Minibinder mutations against a bacterial ferritin-like domain-containing protein

The binder, a 64-residue design with two helices, covered a helical face of a bacterial ferritin-like domain-containing protein, where acidic and basic side chains lay among a few nonpolar ones. Nothing was assayed: all structures and effects on binding were model predictions.

Target sequence: MKSMEDLFLHGLQDIYMAEKRILQNLPKMAKKVQTSELKQALERHQTETQQQVQRLEEVFKMIGQKPKGIECKAIDGIIGEAQDMMQEIEDEDVRDAAILADAQAVEHYEITRYGTLTAWAKELGHDDAAALLHQTLEEEKRTDEMLSKMAKQKVNKAAA

Starting binder sequence: QTRHERVLERIISGQTRGLTQLITEFREAVESGDTERAINTAEEIETQIKYDAKSLIYALRQNQ

Predicted starting complex, target first:
Amino acid sequence: MKSMEDLFLHGLQDIYMAEKRILQNLPKMAKKVQTSELKQALERHQTETQQQVQRLEEVFKMIGQKPKGIECKAIDGIIGEAQDMMQEIEDEDVRDAAILADAQAVEHYEITRYGTLTAWAKELGHDDAAALLHQTLEEEKRTDEMLSKMAKQKVNKAAA
Amino acid sequence: QTRHERVLERIISGQTRGLTQLITEFREAVESGDTERAINTAEEIETQIKYDAKSLIYALRQNQ
């Protein structure tokens, strides 16, 4: 890689794969969840993530590139730990708390990446791409805020 | 329709789908008599509007 444009493209390809991995994992998490509000939140986020993948494809088009993913080791690690915890925790209330925590770890990874990609797109003069990437950033922040509230008000209390 | 107007429409289209889903869930909670779920969903709608507005403001400011 020689340029910020190359780094931006690499970052888009990384998060594109990450979104696809997240999309594959969300139904598995939702299936294991007992708390109806958490299950509904994960199902809504699955639909939202599908739109975020399509939005990334629009961003690739704006910069004249084909949508292409590359391995995202970070998301694979987060998802792998989440899957291990879902297998190891027998108590349904404790498992819901762990699933919620794992979902928030995923959201914070996305918040970090979309914040960075938005800033790089802006610096590179890709203003329309920055607007689309920022939309996803705000969606992930919203999801994280709702998960934090649900944890405090219900899921962690039930597990305690 | 300008390029920027098309970007705004893409953003609004996604926001409309998200809010429509939450409003549907709110209606279902009310119809089932689940007041706690209805209140929680109304609070989620409030949060959604907060972040949707931030996205629209950001997109508009990219044209300045």
């Amino acid at each position: 890689m020689k340029s910020m444009e190359d780094l931006f493209l690499h970052g888009l390809q990384d998060i594109y794969m990450a979104e696809k991995r997240i999309l594959q994992n969300l139904p598995k998490m939702a299936k294991k969840v007992q708390t109806s509000e958490l299950k509904q939140a994960l199902e809504r986020h699955q639909t939202e993530t599908q739109q975020q993948v399509q939005r990334l494809e629009e961003v690739f088009k704006m910069i004249g590139q084909k949508p292409k993913g590359i391995e995202c080791k970070a998301i694979d690690g987060i998802i792998g730990e989440a899957q291990d915890m879902m297998q190891e925790i027998e108590d349904e209330d404790v498992r819901d708390a762990a699933i919620l925590a794992d979902a928030q770890a995923v959201e914070h990874y996305e918040i970090t990446r979309y914040g960075t990609l938005t800033a790089w797109a802006k610096e590179l003069g890709h203003d329309d791409a920055a607007a689309l990437l920022h939309q996803t950033l705000e969606e992930e922040k919203r999801t994280d805020e709702m998960l934090s509230k649900m944890a405090k008000q219900k899921v962690n209390k039930a597990a305690a | 329709q300008t390029r920027h107007e098309r970007v705004l429409e893409r953003i609004i289209s996604g926001q409309t789908r998200g809010l429509t889903q939450l409003i549907t869930e709110f209606r279902e909670a009310v119809e089932s008599g689940d007041t706690e779920r209805a209140i929680n969903t109304a609070e989620e709608i409030e949060t959604q509007i907060k972040y949707d507005a931030k996205s629209l403001i950001y997109a508009l400011r990219q044209n300045q």

Binder helix 1 ran past target D128, L132 and E58, while helix 2 followed the target from K122 to K149. Each mutant was compared with the baseline, the best design up to that point. Mutations always refer to the binder.

The first mutant combined R10K, Q15Y and R17I on helix 1. R10 had formed a salt bridge with target E58, Q15 had no steady partner, and R17 grazed target Q51. The set was a predicted loss for binding. The model could not place the mutant confidently, so no contacts explained why.

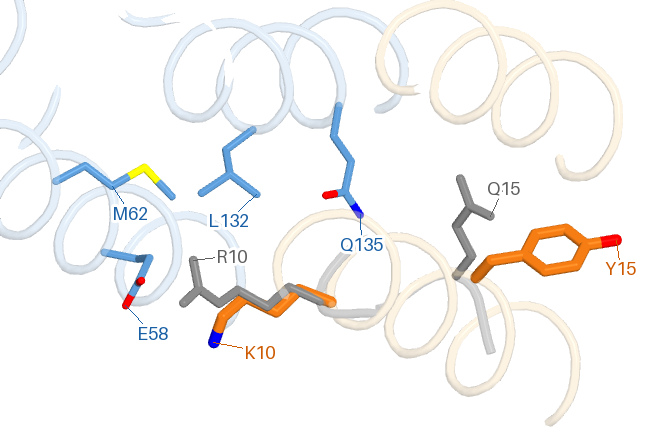
R10K and Q15Y near target E58, M62, L132 and Q135, with old side chains gray, new ones orange and target residues blue. Only one of the repeated predictions is pictured each time, with dashes for its possible hydrogen bonds; some don't hold up in repeat predictions, and the text doesn't count them.

R10K appeared again with T47I and K54E. On helix 2, T47 had rested against target E145 and M146, and K54 against target E138. The predicted interface was about as good as the baseline's. K10 kept the salt bridge and I47 the packing, while E54 put a like charge beside target E138. Largely preserved contacts probably explained the tie.

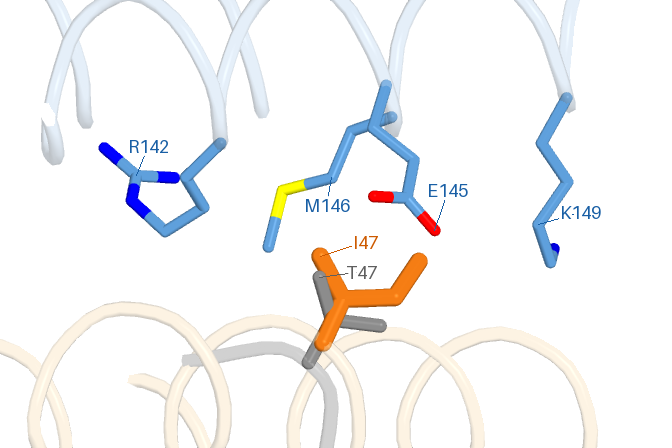
T47I with target R142, E145, M146 and K149.

G14D and Q48T changed a helix 1 glycine with no steady contact and a helix 2 glutamine hydrogen-bonded to target R142. With both, the binder was predicted to hold the target more firmly. D14 formed a salt bridge with target R55 and a hydrogen bond with target Q135; T48 still leaned on R142. Adding a complementary charge plausibly outweighed the loss of binder R10's salt bridge, although neither mutation was tried alone. Both entered the baseline.

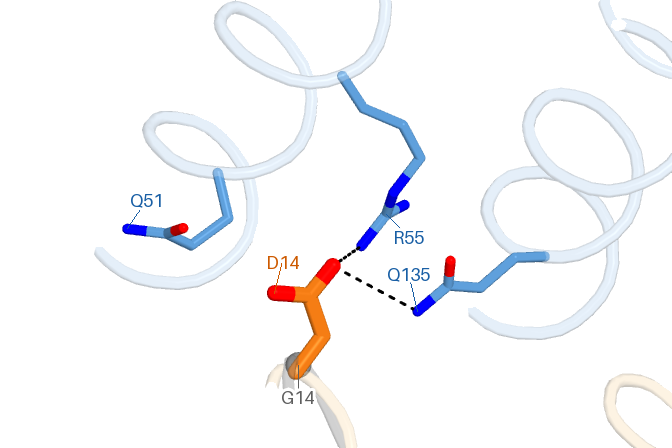
G14D with target Q51, R55 and Q135.

E36F and Y51D both fell on helix 2. E36 had paired with target K154, while Y51 lay across target E138, K141 and R142 and hydrogen-bonded to E145. Once they were introduced, the modelled interaction weakened sharply. F36 hardly reached the target. D51 paired with R142 but sat near the like charge of E138, and neighbouring binder residues lost their hold on E138 and E145. One new salt bridge apparently could not replace the ring.

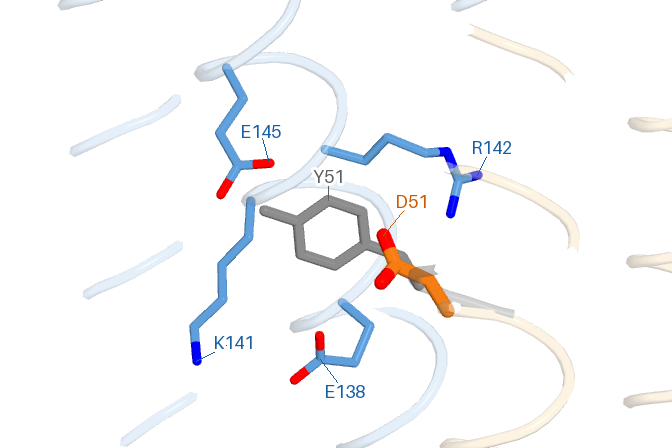
Y51D with target E138, K141, R142 and E145.

I11L and E36M altered a helix 1 isoleucine packed against target Q135 and the glutamate paired with target K154. Together they were a loss for predicted binding. L11 still met Q135, but M36 found no steady partner. The missing salt bridge or leucine's different branching could have been responsible.

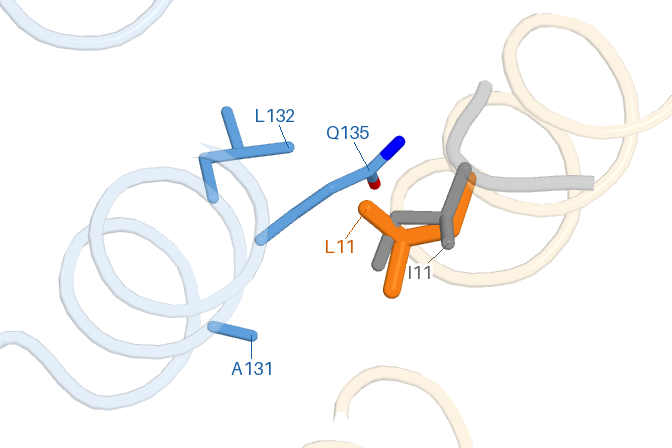
I11L with target A131, L132 and Q135.

Another mutant carried R17I and Y58K. R17 now hydrogen-bonded to target Q51, and Y58, late in helix 2, nestled against target T118, A130, A131 and H134. The computed interface was far worse than the baseline's, and no reliable pose emerged. A flexible, charged lysine probably suited the small, largely nonpolar patch poorly, though R17I had also appeared in an earlier loss.

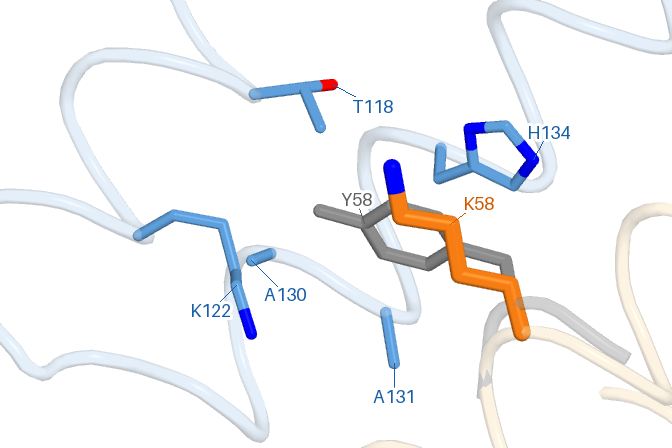
Y58K with target T118, K122, A130, A131 and H134.

K50H and Y51F changed neighbours that both engaged target E145, through a salt bridge and a hydrogen bond respectively. With them, the binder was expected to hold the target less firmly. F51 preserved the ring packing but lacked the hydroxyl, and H50 made no lasting contact. This suggested that E145 needed a polar partner.

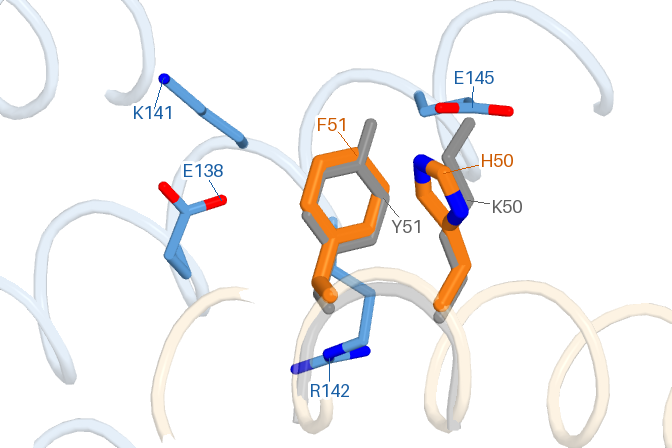
Y51F and K50H with target E138, K141, R142 and E145.

I11F and S55Q enlarged two residues that met target Q135 from different helices; S55 also touched target E138. With both in place, the predicted interaction became much weaker. No trustworthy pose was found, but crowding around Q135 was a reasonable guess.

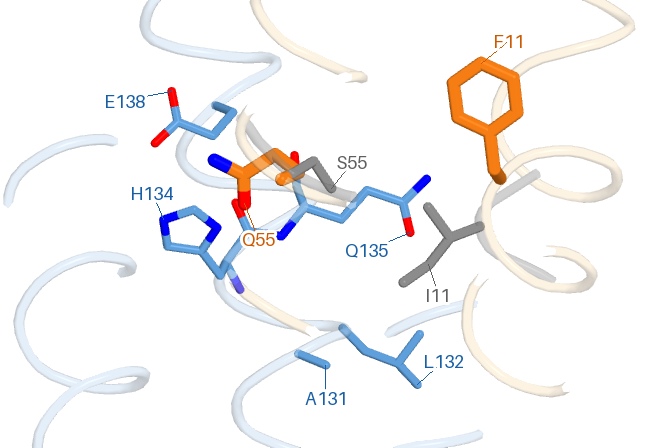
S55Q and I11F, laid onto the earlier design's pose, with target A131, L132, H134, Q135 and E138.

R3Q and Y51E replaced the helix 1 arginine paired with target D128 and the tyrosine spanning target E138 to E145. They amounted to a predicted loss for binding. Q3 hydrogen-bonded to D128 and touched target M62, while E51 gave up the ring's packing and approached the like charge of E138. Repulsion may have contributed, and binder I11, E44 and T47 also lost contacts.

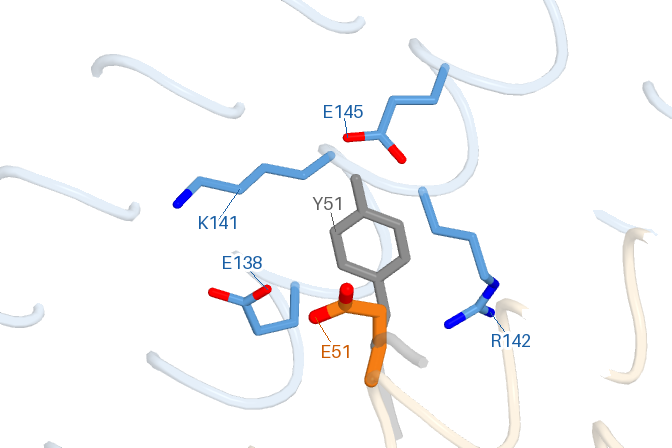
Y51E with target E138, K141, R142 and E145.

I11T and Q62N shortened the isoleucine against target Q135 and a helix 2 glutamine that skimmed target K122 and D127. The modelled interface came out worse than the baseline's. T11 kept its packing and added a hydrogen bond to Q135, while N62 remained peripheral. The contacts did not explain the decline.

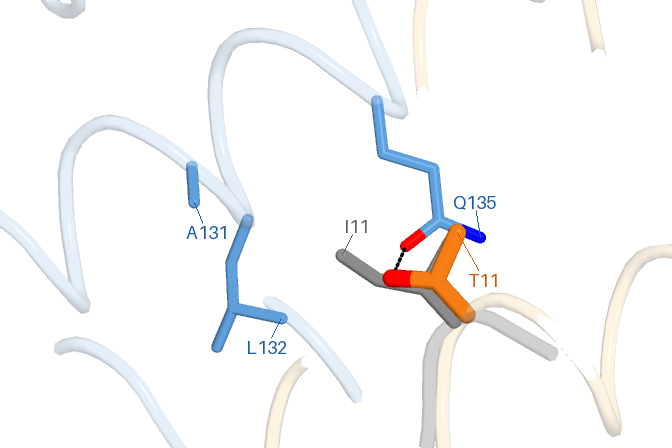
I11T with target A131, L132 and Q135.

E25Q, Y51N and K54H came together. E25, on helix 1, had bonded to target Q40 and formed a salt bridge with target R44; Y51 and K54 both leaned on target E138. This binder was predicted to grip less firmly. Q25 hydrogen-bonded to R44, N51 to the backbone of E138, and H54 to E138 as well, but binder K50 lost its salt bridge. The hydrogen bonds seemingly did not repay the lost ring and charge pairs.

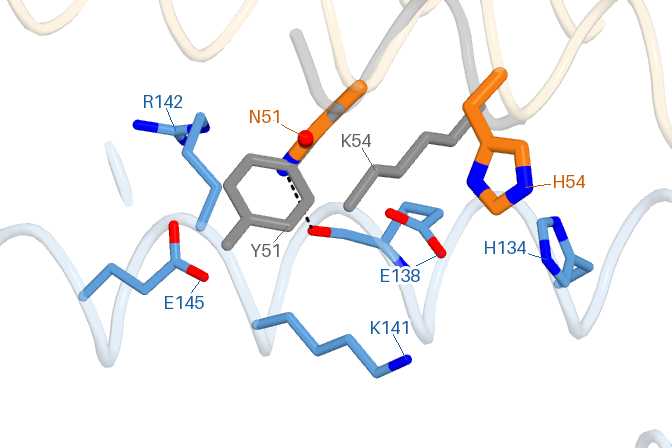
Y51N and K54H with target H134, E138, K141, R142 and E145.

H4R and D14E changed a helix 1 histidine that brushed target D128 and the aspartate bonded to target R55 and Q135. After these mutations, the computed interaction persisted essentially unaltered. R4 stayed marginal and E14 kept both partners, suggesting that either acid could reach them.

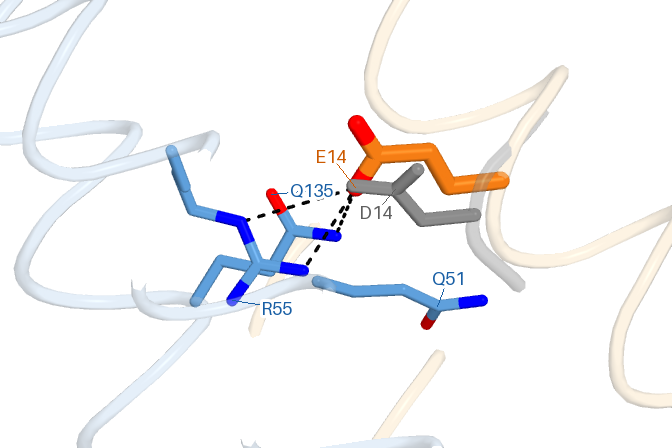
D14E with target Q51, R55 and Q135.

D14Q and Y51I replaced the acid paired with target R55 and the ring lying on target E138, K141 and R142. The pair was a large predicted loss for binding. The model settled on no dependable pose; removing the charge, the ring or both could have been the cause.

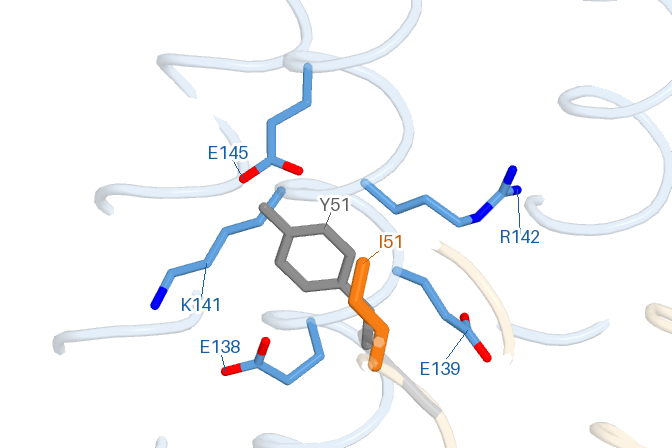
Y51I with target E138, E139, K141, R142 and E145.

S55H and Y58N altered the serine against target Q135 and E138 and the tyrosine over target A130 and A131. The predicted interface fell far below the baseline's, again without a reliable placement. Histidine may have crowded the serine's space, and asparagine offered little nonpolar surface to cover the alanines.

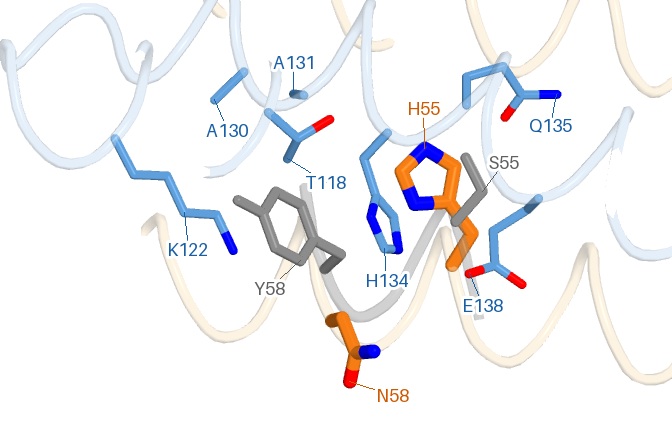
S55H and Y58N with target T118, K122, A130, A131, H134, Q135 and E138.

R17A and Y58F trimmed the arginine bonded to target Q51 and the tyrosine on the target's alanine patch. With them, the modelled binder held on about as firmly. A17 lost steady contact, while F58 kept the packing and also reached target K122. The ring at 58 apparently mattered more than its hydroxyl, and R17's hydrogen bond seemed dispensable.

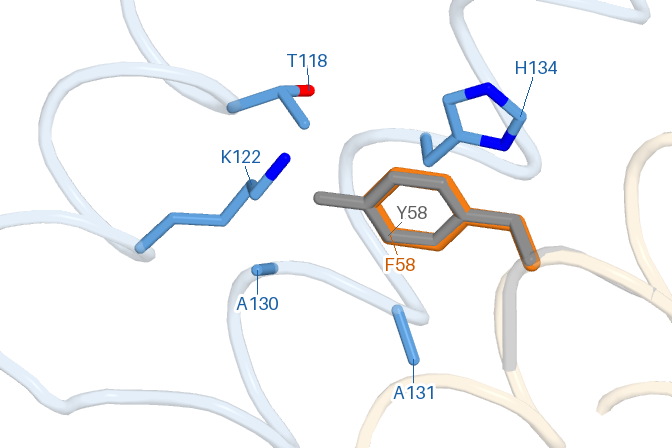
Y58F with target T118, K122, A130, A131 and H134.

R10M, R17K and Y51H were tried together. R10 by now only skirted target R55, E58 and their neighbours, R17 bonded to target Q51, and Y51 still spanned target E138 to E145. Once they were introduced, the predicted interaction strengthened. M10 packed against R55 and E58, K17 grazed target Q51, and H51 retained the ring packing while hydrogen-bonding to E138. Binder Q15 and S55 gained hydrogen bonds to target Q135. A polar ring and closer methionine packing were both plausible contributors. All three mutations joined the baseline.

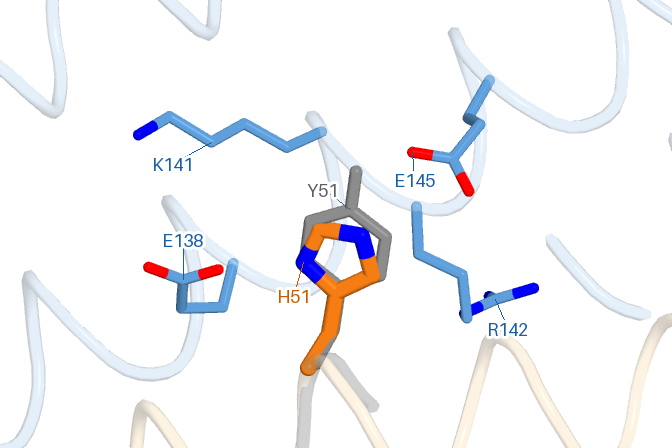
Y51H with target E138, K141, R142 and E145.

K17R and E44Y reverted the lysine grazing target Q51 and replaced a helix 2 glutamate that paired with target R44 and R142 and touched target M146. They were a predicted gain for binding. R17 remained marginal, while Y44 packed against target A41, R44, R142 and M146. A broad ring against arginines and nonpolar neighbours may have been worth more than the salt bridges, though it was not tried alone. Both were carried forward.

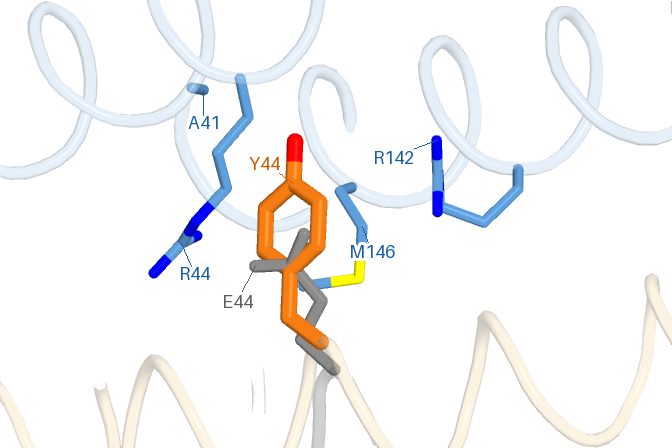
E44Y with target A41, R44, R142 and M146.

M10R, D52Y and Y58F changed the methionine against target E58, a helix 2 aspartate at the fringe of target Q135, and the tyrosine on the alanine patch. The computed interface roughly matched the baseline's. R10 and Y52 made only glancing contacts, and F58 again kept the ring packing. The tie suggested that methionine at 10 was not essential.

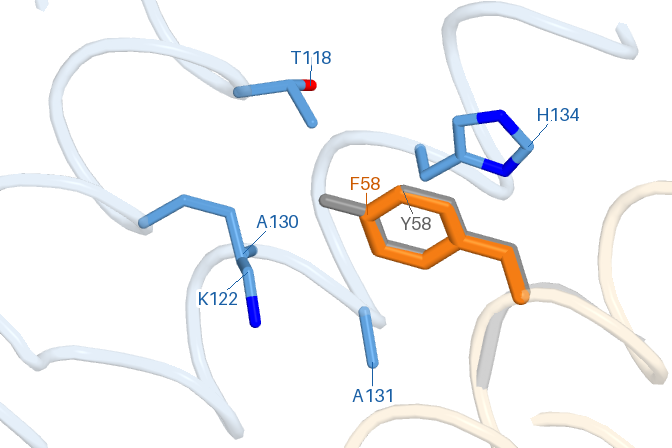
Y58F with target T118, K122, A130, A131 and H134.

The best design was the K17R and E44Y mutant, which differed from the start by R10M, G14D, E44Y, Q48T and Y51H. Its predicted binding was far better than the starting design's, with a confidently modelled interface.

Final binder sequence: QTRHERVLEMIISDQTRGLTQLITEFREAVESGDTERAINTAEYIETTIKHDAKSLIYALRQNQ

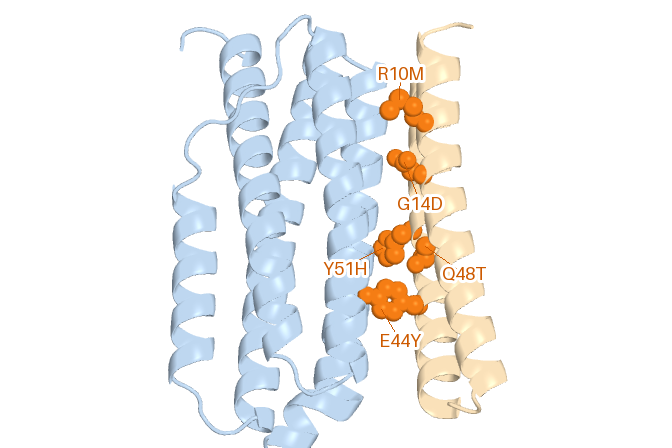
The final complex, with the target pale blue, the binder pale orange and side chains that differ from the start as orange spheres.

The predictions favored three rings along binder helix 2: tyrosine at 44 against target R44, R142 and M146; a hydrogen-bonding ring at 51, histidine or tyrosine, across target E138 to E145; and tyrosine or phenylalanine at 58 over target A130, A131 and H134. They also favored an acid at binder 14 facing target R55, and keeping binder I11 and a small S55 around target Q135. Binder E25, E36 and K50 supplied complementary charges for target R44, K154 and E145, while binder 10 and 17 tolerated some variety.

Since mutations always came in groups, the warnings were inferences too. The predictions disfavored losing the ring at binder 51 or 58, putting an acid at 51, enlarging 55, replacing I11, placing isoleucine at 17 and removing the charge at 14 or 50.